# Antibody Fv design against an Activator of Hsp90 ATPase 1 family protein

The target is an Activator of Hsp90 ATPase 1 family protein from Rhodobacterales.

Target sequence: MVDETHTGRLEIQRRYPHPVDRVFQAWTDAEHVKPWWGPADFTATQFENDFREGGAWRAVIVGPDGHSYGQSGRYTRIEANRLIAFTFRWDEDDAPDTEITVGFAPEGDRTLVTFRQSPFRDDESRTSHEAGWRECLDRLGARLGEGRR

Starting Fv, with heavy (HC) and light (LC) chains each numbered sequentially: VH: EVQLQESGPSLVKPSQTLSLTCSVTGDSSIRDKWSWIRKFPGNKLEYMGYIAFAGLKNYHPSLKSRISITRDTSKNQYYLQLNSVTTEDTATYYCARDILEYWGQGTSVTVSS VL: DIVLTQSPATLSVTPGDSVSLSCRASQSVSNYLHWYQQKSHESPRLLIKYVSQSVSGIPSRFSGSGSGTDFTLSINSVETEDFGMYFCQQSGSKSETFGGGTKLEIK

The predicted pose of the binder on its target:
Amino acid sequence: MVDETHTGRLEIQRRYPHPVDRVFQAWTDAEHVKPWWGPADFTATQFENDFREGGAWRAVIVGPDGHSYGQSGRYTRIEANRLIAFTFRWDEDDAPDTEITVGFAPEGDRTLVTFRQSPFRDDESRTSHEAGWRECLDRLGARLGEGRR
Amino acid sequence: EVQLQESGPSLVKPSQTLSLTCSVTGDSSIRDKWSWIRKFPGNKLEYMGYIAFAGLKNYHPSLKSRISITRDTSKNQYYLQLNSVTTEDTATYYCARDILEYWGQGTSVTVSS
Amino acid sequence: DIVLTQSPATLSVTPGDSVSLSCRASQSVSNYLHWYQQKSHESPRLLIKYVSQSVSGIPSRFSGSGSGTDFTLSINSVETEDFGMYFCQQSGSKSETFGGGTKLEIK
């Protein structure tokens, strides 16, 4: 069987007024990731990762309803200050894994982050993930601003 | 402000599929949780299930084999399908949003020959 | 499933009385316990969220307390519009459940 289609992919770009090594570092250690991980009004109550190619990661986020949503995956590629790639799944869902890439590009004293995820089974899934990640990446920006002094 | 309105048949025959629509007007968010609840004769409430952000779903264990909750964000509509109904599925059906702050008016469904 | 047991099943009071409604969970739900009112011919209405947090548009005579497995809804000086059914609901598990309800009626 030949899979000639997939429903979609998402791409989000954000420019942070911080140097690339600082923005990259926010993705590397669970202690640094956990505070900004998840959509608005969600709290990551767990985040664990073995930050290396082939290393596993997992998280639990809790929404306003009090429900826990488990996430997990594995790092597939890490290039310091340039790229983090990892797989993503919801633990409660039978959907196939997606792949996420986070690209980091210095722009003077600023950093351009390019977030990509694919493949999604349908447009509803793609759209809802994009909304969640946009909020999550805004939280990253707010977190970085707290320490910009 | 958000308003919810259920629609669908008021009478369904046993063994058929009950299909209900929740139409939402006003502000809606893709990350909200949208729930279906039913009230049986005798004032018992049952939380049937939900569709949440990222399309994640959860169903009451007793219904899992025959329930489906879906959505169409382009129409701002949420759907309940309940297969193989029996007279025990006779109830008033409600849709509601996140921590059940907003409720529709409810729609009465009778399952009868 | 987490069972929520509400007591009493029926509470008869005179307007002006202050009352307390009980909800007990079969296991801890942390602070994910919410209270609803349902009057005749109406949909349920959220009164209190997260045990004790106020909800916009709800009179201040409604308050909630408790933790873990034991929760209370208090109505200070019951008014005639308060008669009806009261339900607790937990969202601490994905199999969310409602209590069996307490009917508040005029004495």

All structures and binding outcomes described here are computed predictions, not measurements.

## Round 1: HC F53→Y

HC F53, in CDR-H2, packs against a largely hydrophobic patch formed by target P39, F42, I61, Y69 and W90. Changing it to tyrosine is disfavored by the calculation. No reliable pose emerges; the added hydroxyl may be hard to accommodate in this starting arrangement.

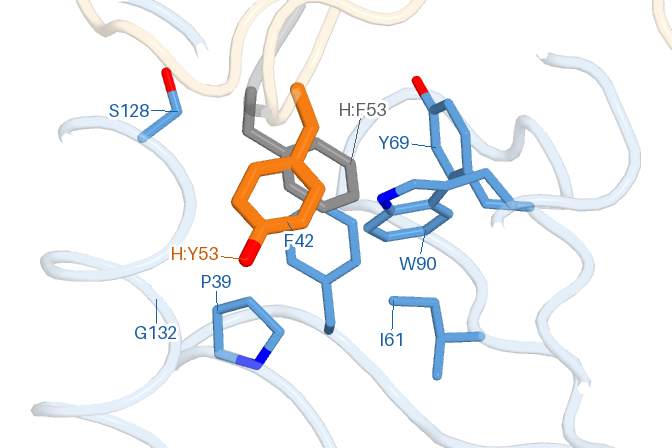
HC F53→Y near target P39, F42, I61, Y69 and W90, with the old side chain gray, the new one orange and target residues blue. Here and below, any dashes link polar atoms that lie close in one sampled model; the text counts only contacts that most of the models share.

## Round 2: HC F53→W / HC I99→R

Tryptophan replaces HC F53 at the same patch, and arginine replaces HC I99, which rests against target D65 from CDR-H3. The variant is predicted to bind far worse. Its placement is uncertain, and although both side chains grow, neither can be blamed separately.

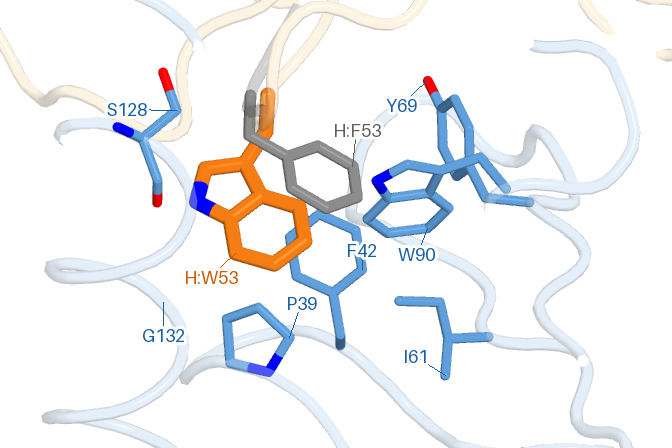
HC F53→W with target P39, F42, I61, Y69 and W90.

## Round 3: HC K33→V

HC K33, in CDR-H1, packs on target D65 and forms a salt bridge with it. The valine variant is a much poorer predicted binder and has no dependable pose. Short and uncharged, valine probably leaves this acidic loop residue without a needed partner.

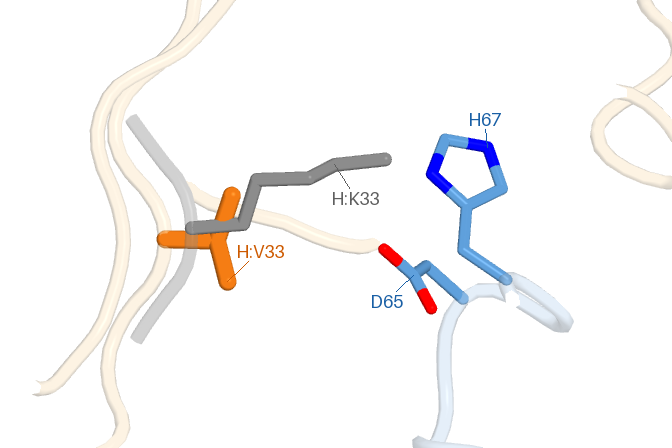
HC K33→V laid onto the earlier pose, with target D65 and H67.

## Round 4: LC K94→L

From CDR-L3, LC K94 lies against target H67 and E92, pairs with the charge of E92 and hydrogen-bonds to the S68 backbone. The calculation strongly disfavors leucine. The complex cannot be modelled with confidence, plausibly because leucine can supply neither polar interaction.

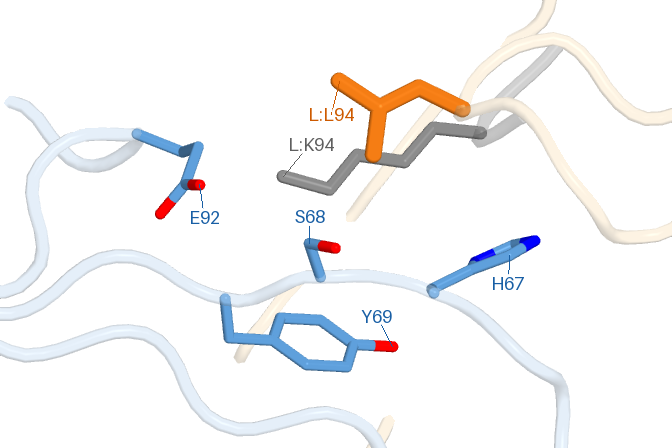
LC K94→L laid onto the earlier pose, with target H67, S68, Y69 and E92.

## Round 5: HC I30→S / HC Y50→M

HC I30 touches target S128, while HC Y50 packs on target H67 and hydrogen-bonds to H67 and Y69. Predicted binding is essentially unchanged, so the starting design stays.

HC S30 makes no lasting contact, and HC M50 only grazes target E92. The pose shifts, and new backbone hydrogen bonds from HC A54 to target H129 and from HC K57 to target D93 may offset the losses.

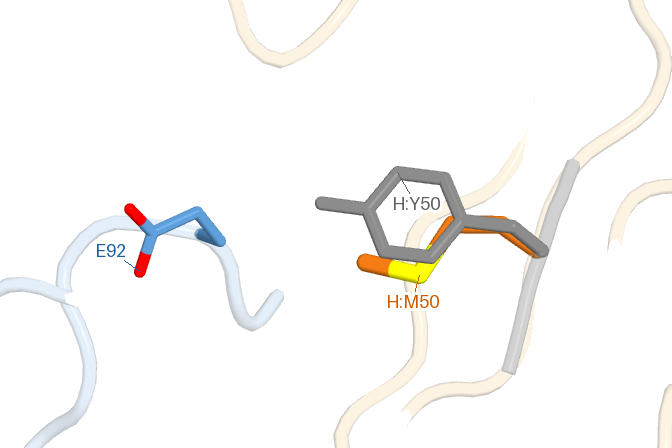
HC Y50→M near target E92, with the old binder laid onto the new pose.

## Round 6: HC D98→Y

HC D98, in CDR-H3, only brushes target P64 and D65. With tyrosine there, the Fv is predicted to bind worse. No trustworthy pose is found, but a large ring might crowd this target loop.

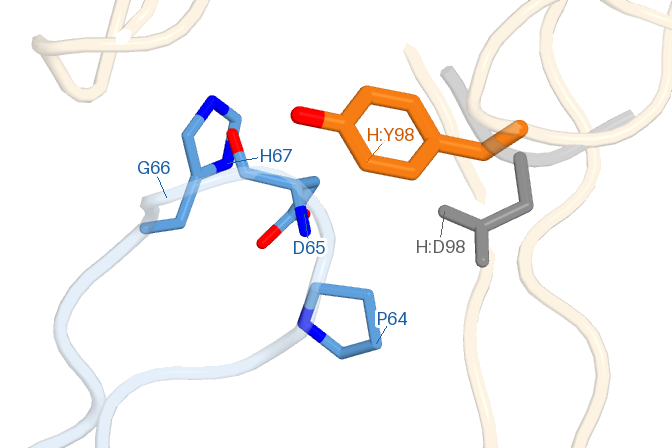
HC D98→Y laid onto the earlier pose, with target P64, D65, G66 and H67.

## Round 7: HC G55→A

HC G55, in CDR-H2, makes only glancing contact with target S128. Alanine is favored by the calculation, and this variant becomes the best design so far.

HC A55 packs on target E124 and S125, suggesting that a methyl group fills a small gap beside the helix. LC K94 gains a hydrogen bond to the target D91 backbone, although some contacts with target D65, G66 and H67 disappear.

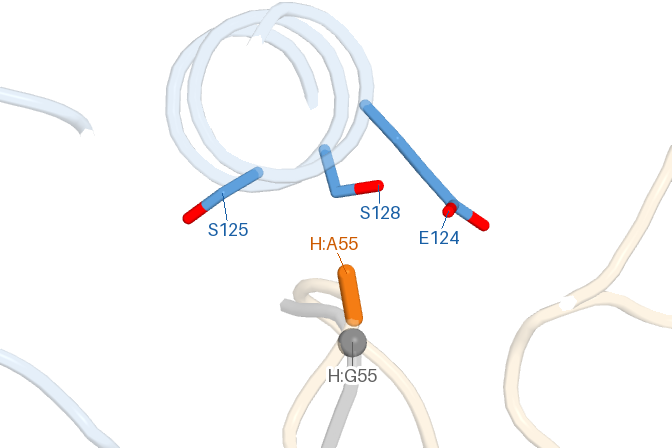
HC G55→A with target E124, S125 and S128.

## Round 8: HC D32→Y / HC D98→G

HC D32, in CDR-H1, scarcely reaches target D65, and HC D98 now holds its negative charge close to that same aspartate. The double variant is a far better predicted binder, and both changes are carried forward.

HC Y32 packs on target P64 and D65, while HC G98 makes little contact. Hydrogen bonds form from the HC K33 backbone to target D65 and from LC Y50 to the target G66 backbone. Relief of charge repulsion and a ring against the proline could both contribute, but their effects are not separated.

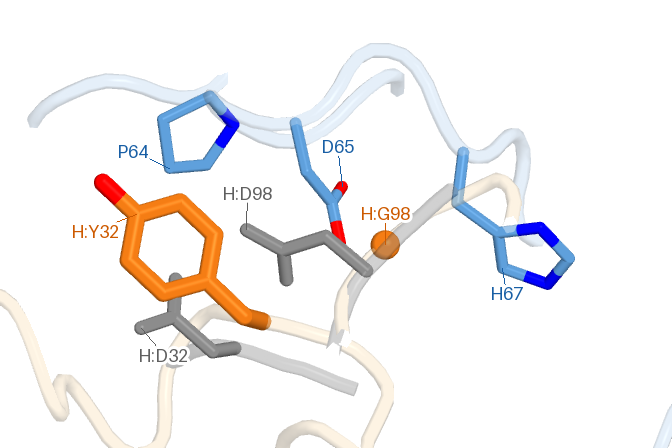
HC D32→Y / HC D98→G with target P64, D65 and H67.

## Round 9: HC Y32→H / LC Y50→V

HC Y32 covers target P64 and D65, and LC Y50, in CDR-L2, bonds to the target G66 backbone. Replacing both tyrosines gives a poorer predicted binder than the best design so far. HC H32 hardly meets D65, and LC V50 has no persistent contact. Either loss could loosen the hold on this loop.

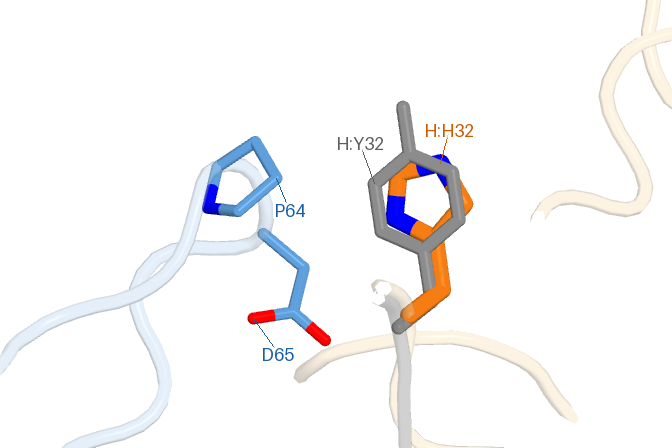
HC Y32→H with target P64 and D65.

## Round 10: HC F53→Y

In the best design so far, HC F53 contacts target P39, F42 and W90. This time tyrosine is neither favored nor disfavored by the calculation, and it is not kept.

HC Y53 retains those contacts and adds packing and a backbone hydrogen bond with target Y69. The contrast with round 1 suggests that tolerance of the hydroxyl depends on the surrounding interface.

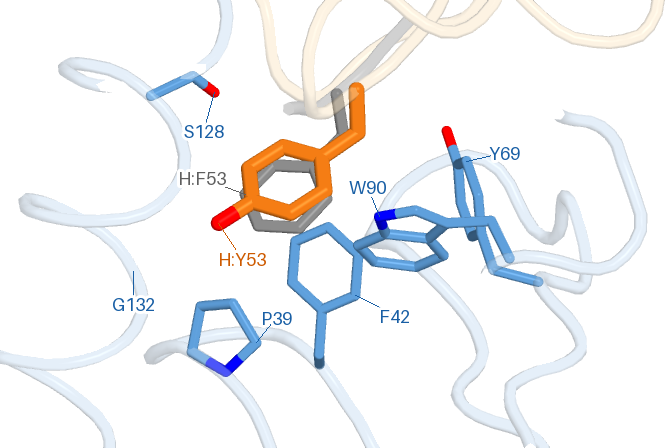
HC F53→Y with target P39, F42, Y69 and W90.

## Round 11: LC Y32→F

LC Y32, in CDR-L1, is by now only in marginal contact with target S68. The phenylalanine variant is predicted to bind about as well and is not adopted. LC F32 makes no stable contact, so the hydroxyl appears to contribute little.

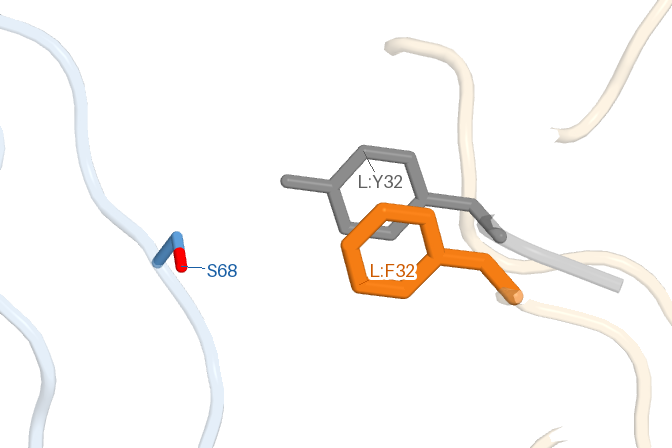
LC Y32→F with target S68.

## Round 12: HC F53→V

Valine replaces HC F53, whose ring sits against target P39, F42 and W90. The result is predicted to bind better and becomes the best design so far.

HC V53 gives up P39 and packs on target F42, Y69 and W90. A compact hydrophobic side chain may fit among these rings more easily. Reaching Y69 is unlikely to be the whole explanation, since tyrosine does so without benefit.

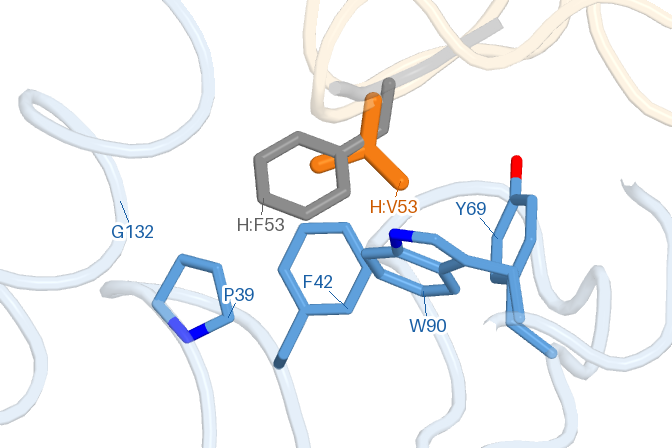
HC F53→V with target P39, F42, Y69 and W90.

## Round 13: HC R31→F / HC A54→I

HC R31, in CDR-H1, forms a salt bridge with target E135, hydrogen-bonds to the A40 backbone and packs on F42 and P64. HC A54 sits against target W90 and H129. Together, the changes are strongly disfavored by the calculation.

HC F31 packs on target P39, F42, A131, G132 and E135 but cannot reproduce arginine's polar bonds. HC I54 additionally reaches target S128, while HC V53 loses contact with target W90. The lost charge pair, crowding at HC position 54, or both may be responsible.

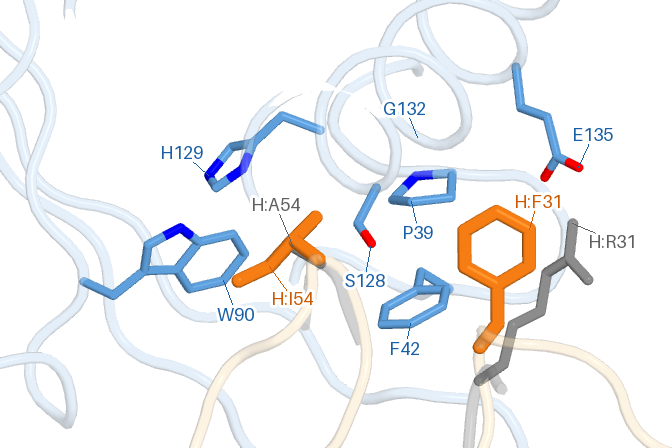
HC R31→F / HC A54→I with target P39, F42, W90, S128, H129 and E135.

## Round 14: HC Y32→L / HC G98→H

HC Y32 lies over target P64 and D65, and HC G98 just skims D65. This pair of changes yields a much poorer predicted binder.

HC L32 keeps only P64. HC H98 packs on D65 and hydrogen-bonds to its backbone, but LC Y50 loses its bond to target G66. Reduced coverage at HC position 32 or added bulk at 98 may unsettle the loop, the latter being consistent with round 6.

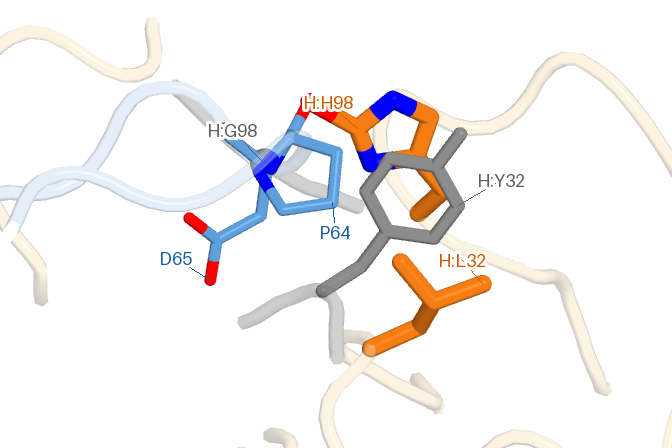
HC Y32→L / HC G98→H with target P64 and D65.

## Round 15: HC L56→F

HC L56, in CDR-H2, nestles against target Y69, W90, E92 and D93. With phenylalanine, the design is predicted to bind far worse.

The ring touches the same residues, and other contacts appear, including a salt bridge from HC R31 to target D41. However, HC N58 loses its hydrogen bond to the target E92 backbone, and framework HC R71 loses its salt bridge with target E124. The rigid ring may displace its neighbors, though the contacts do not fully explain so large a penalty.

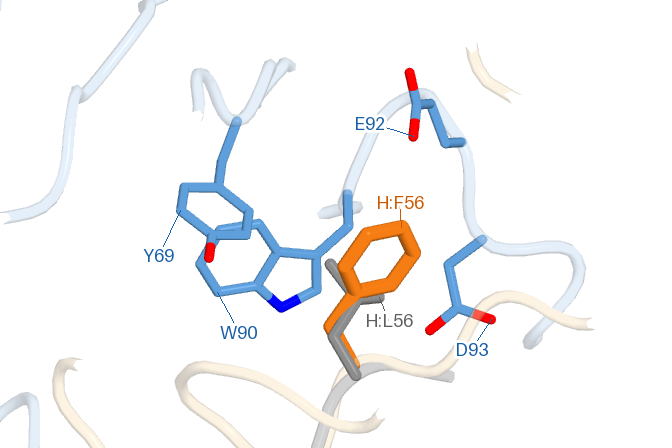
HC L56→F with target Y69, W90, E92 and D93.

## Round 16: HC A54→K / HC L56→M

HC A54 contacts target W90 and H129, and HC L56 contacts target Y69, W90, E92 and D93. The calculation disfavors the combined change.

HC K54 extends to target S128 and G132 without finding an acidic partner, and HC M56 no longer touches target D93. A confined lysine or a looser methionine fit could outweigh the contacts gained elsewhere.

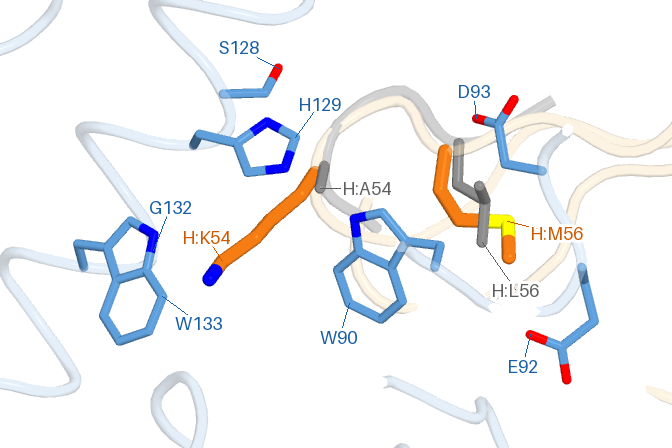
HC A54→K / HC L56→M with target W90, E92, D93, S128, H129 and G132.

## The final design

The best design overall comes from round 12 and carries HC D32→Y / HC F53→V / HC G55→A / HC D98→G. It is a far better predicted binder than the starting Fv, with a confidently modelled interface.

Final sequence: VH: EVQLQESGPSLVKPSQTLSLTCSVTGDSSIRYKWSWIRKFPGNKLEYMGYIAVAALKNYHPSLKSRISITRDTSKNQYYLQLNSVTTEDTATYYCARGILEYWGQGTSVTVSS VL: DIVLTQSPATLSVTPGDSVSLSCRASQSVSNYLHWYQQKSHESPRLLIKYVSQSVSGIPSRFSGSGSGTDFTLSINSVETEDFGMYFCQQSGSKSETFGGGTKLEIK

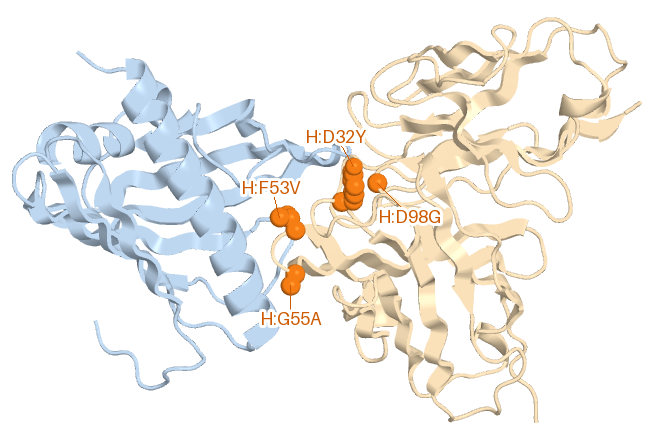
The final complex, with the target pale blue, the binder pale orange and side chains that differ from the start as orange spheres.

## What the predictions favor for this target

At the target's P64–D65 loop, the predictions favor tyrosine at HC 32 and glycine at HC 98, a pairing that removes nearby negative charge. Variants with bulky residues at HC 98, or with histidine or leucine at HC 32, fare worse, although most carry a second change. HC K33 and LC Y50 complete the hold on this stretch of the target.

Against target F42, Y69, W90 and the adjacent helix, the predictions favor compact aliphatic side chains in CDR-H2: HC V53, A54, A55 and L56. Phenylalanine at HC 56 is clearly disfavored, as are both variants that enlarge HC 54 alongside another change.

The target's acidic rim suits basic residues. In the final model, HC R31 pairs with target E135, HC R71 with target E124 and HC K64 with target D94, while LC K94 contacts target D91 and E92. The predictions argue against hydrophobic replacements for HC K33 and LC K94, and less directly for HC R31. Throughout, they favor a close fit and preserved polar bonds over added bulk.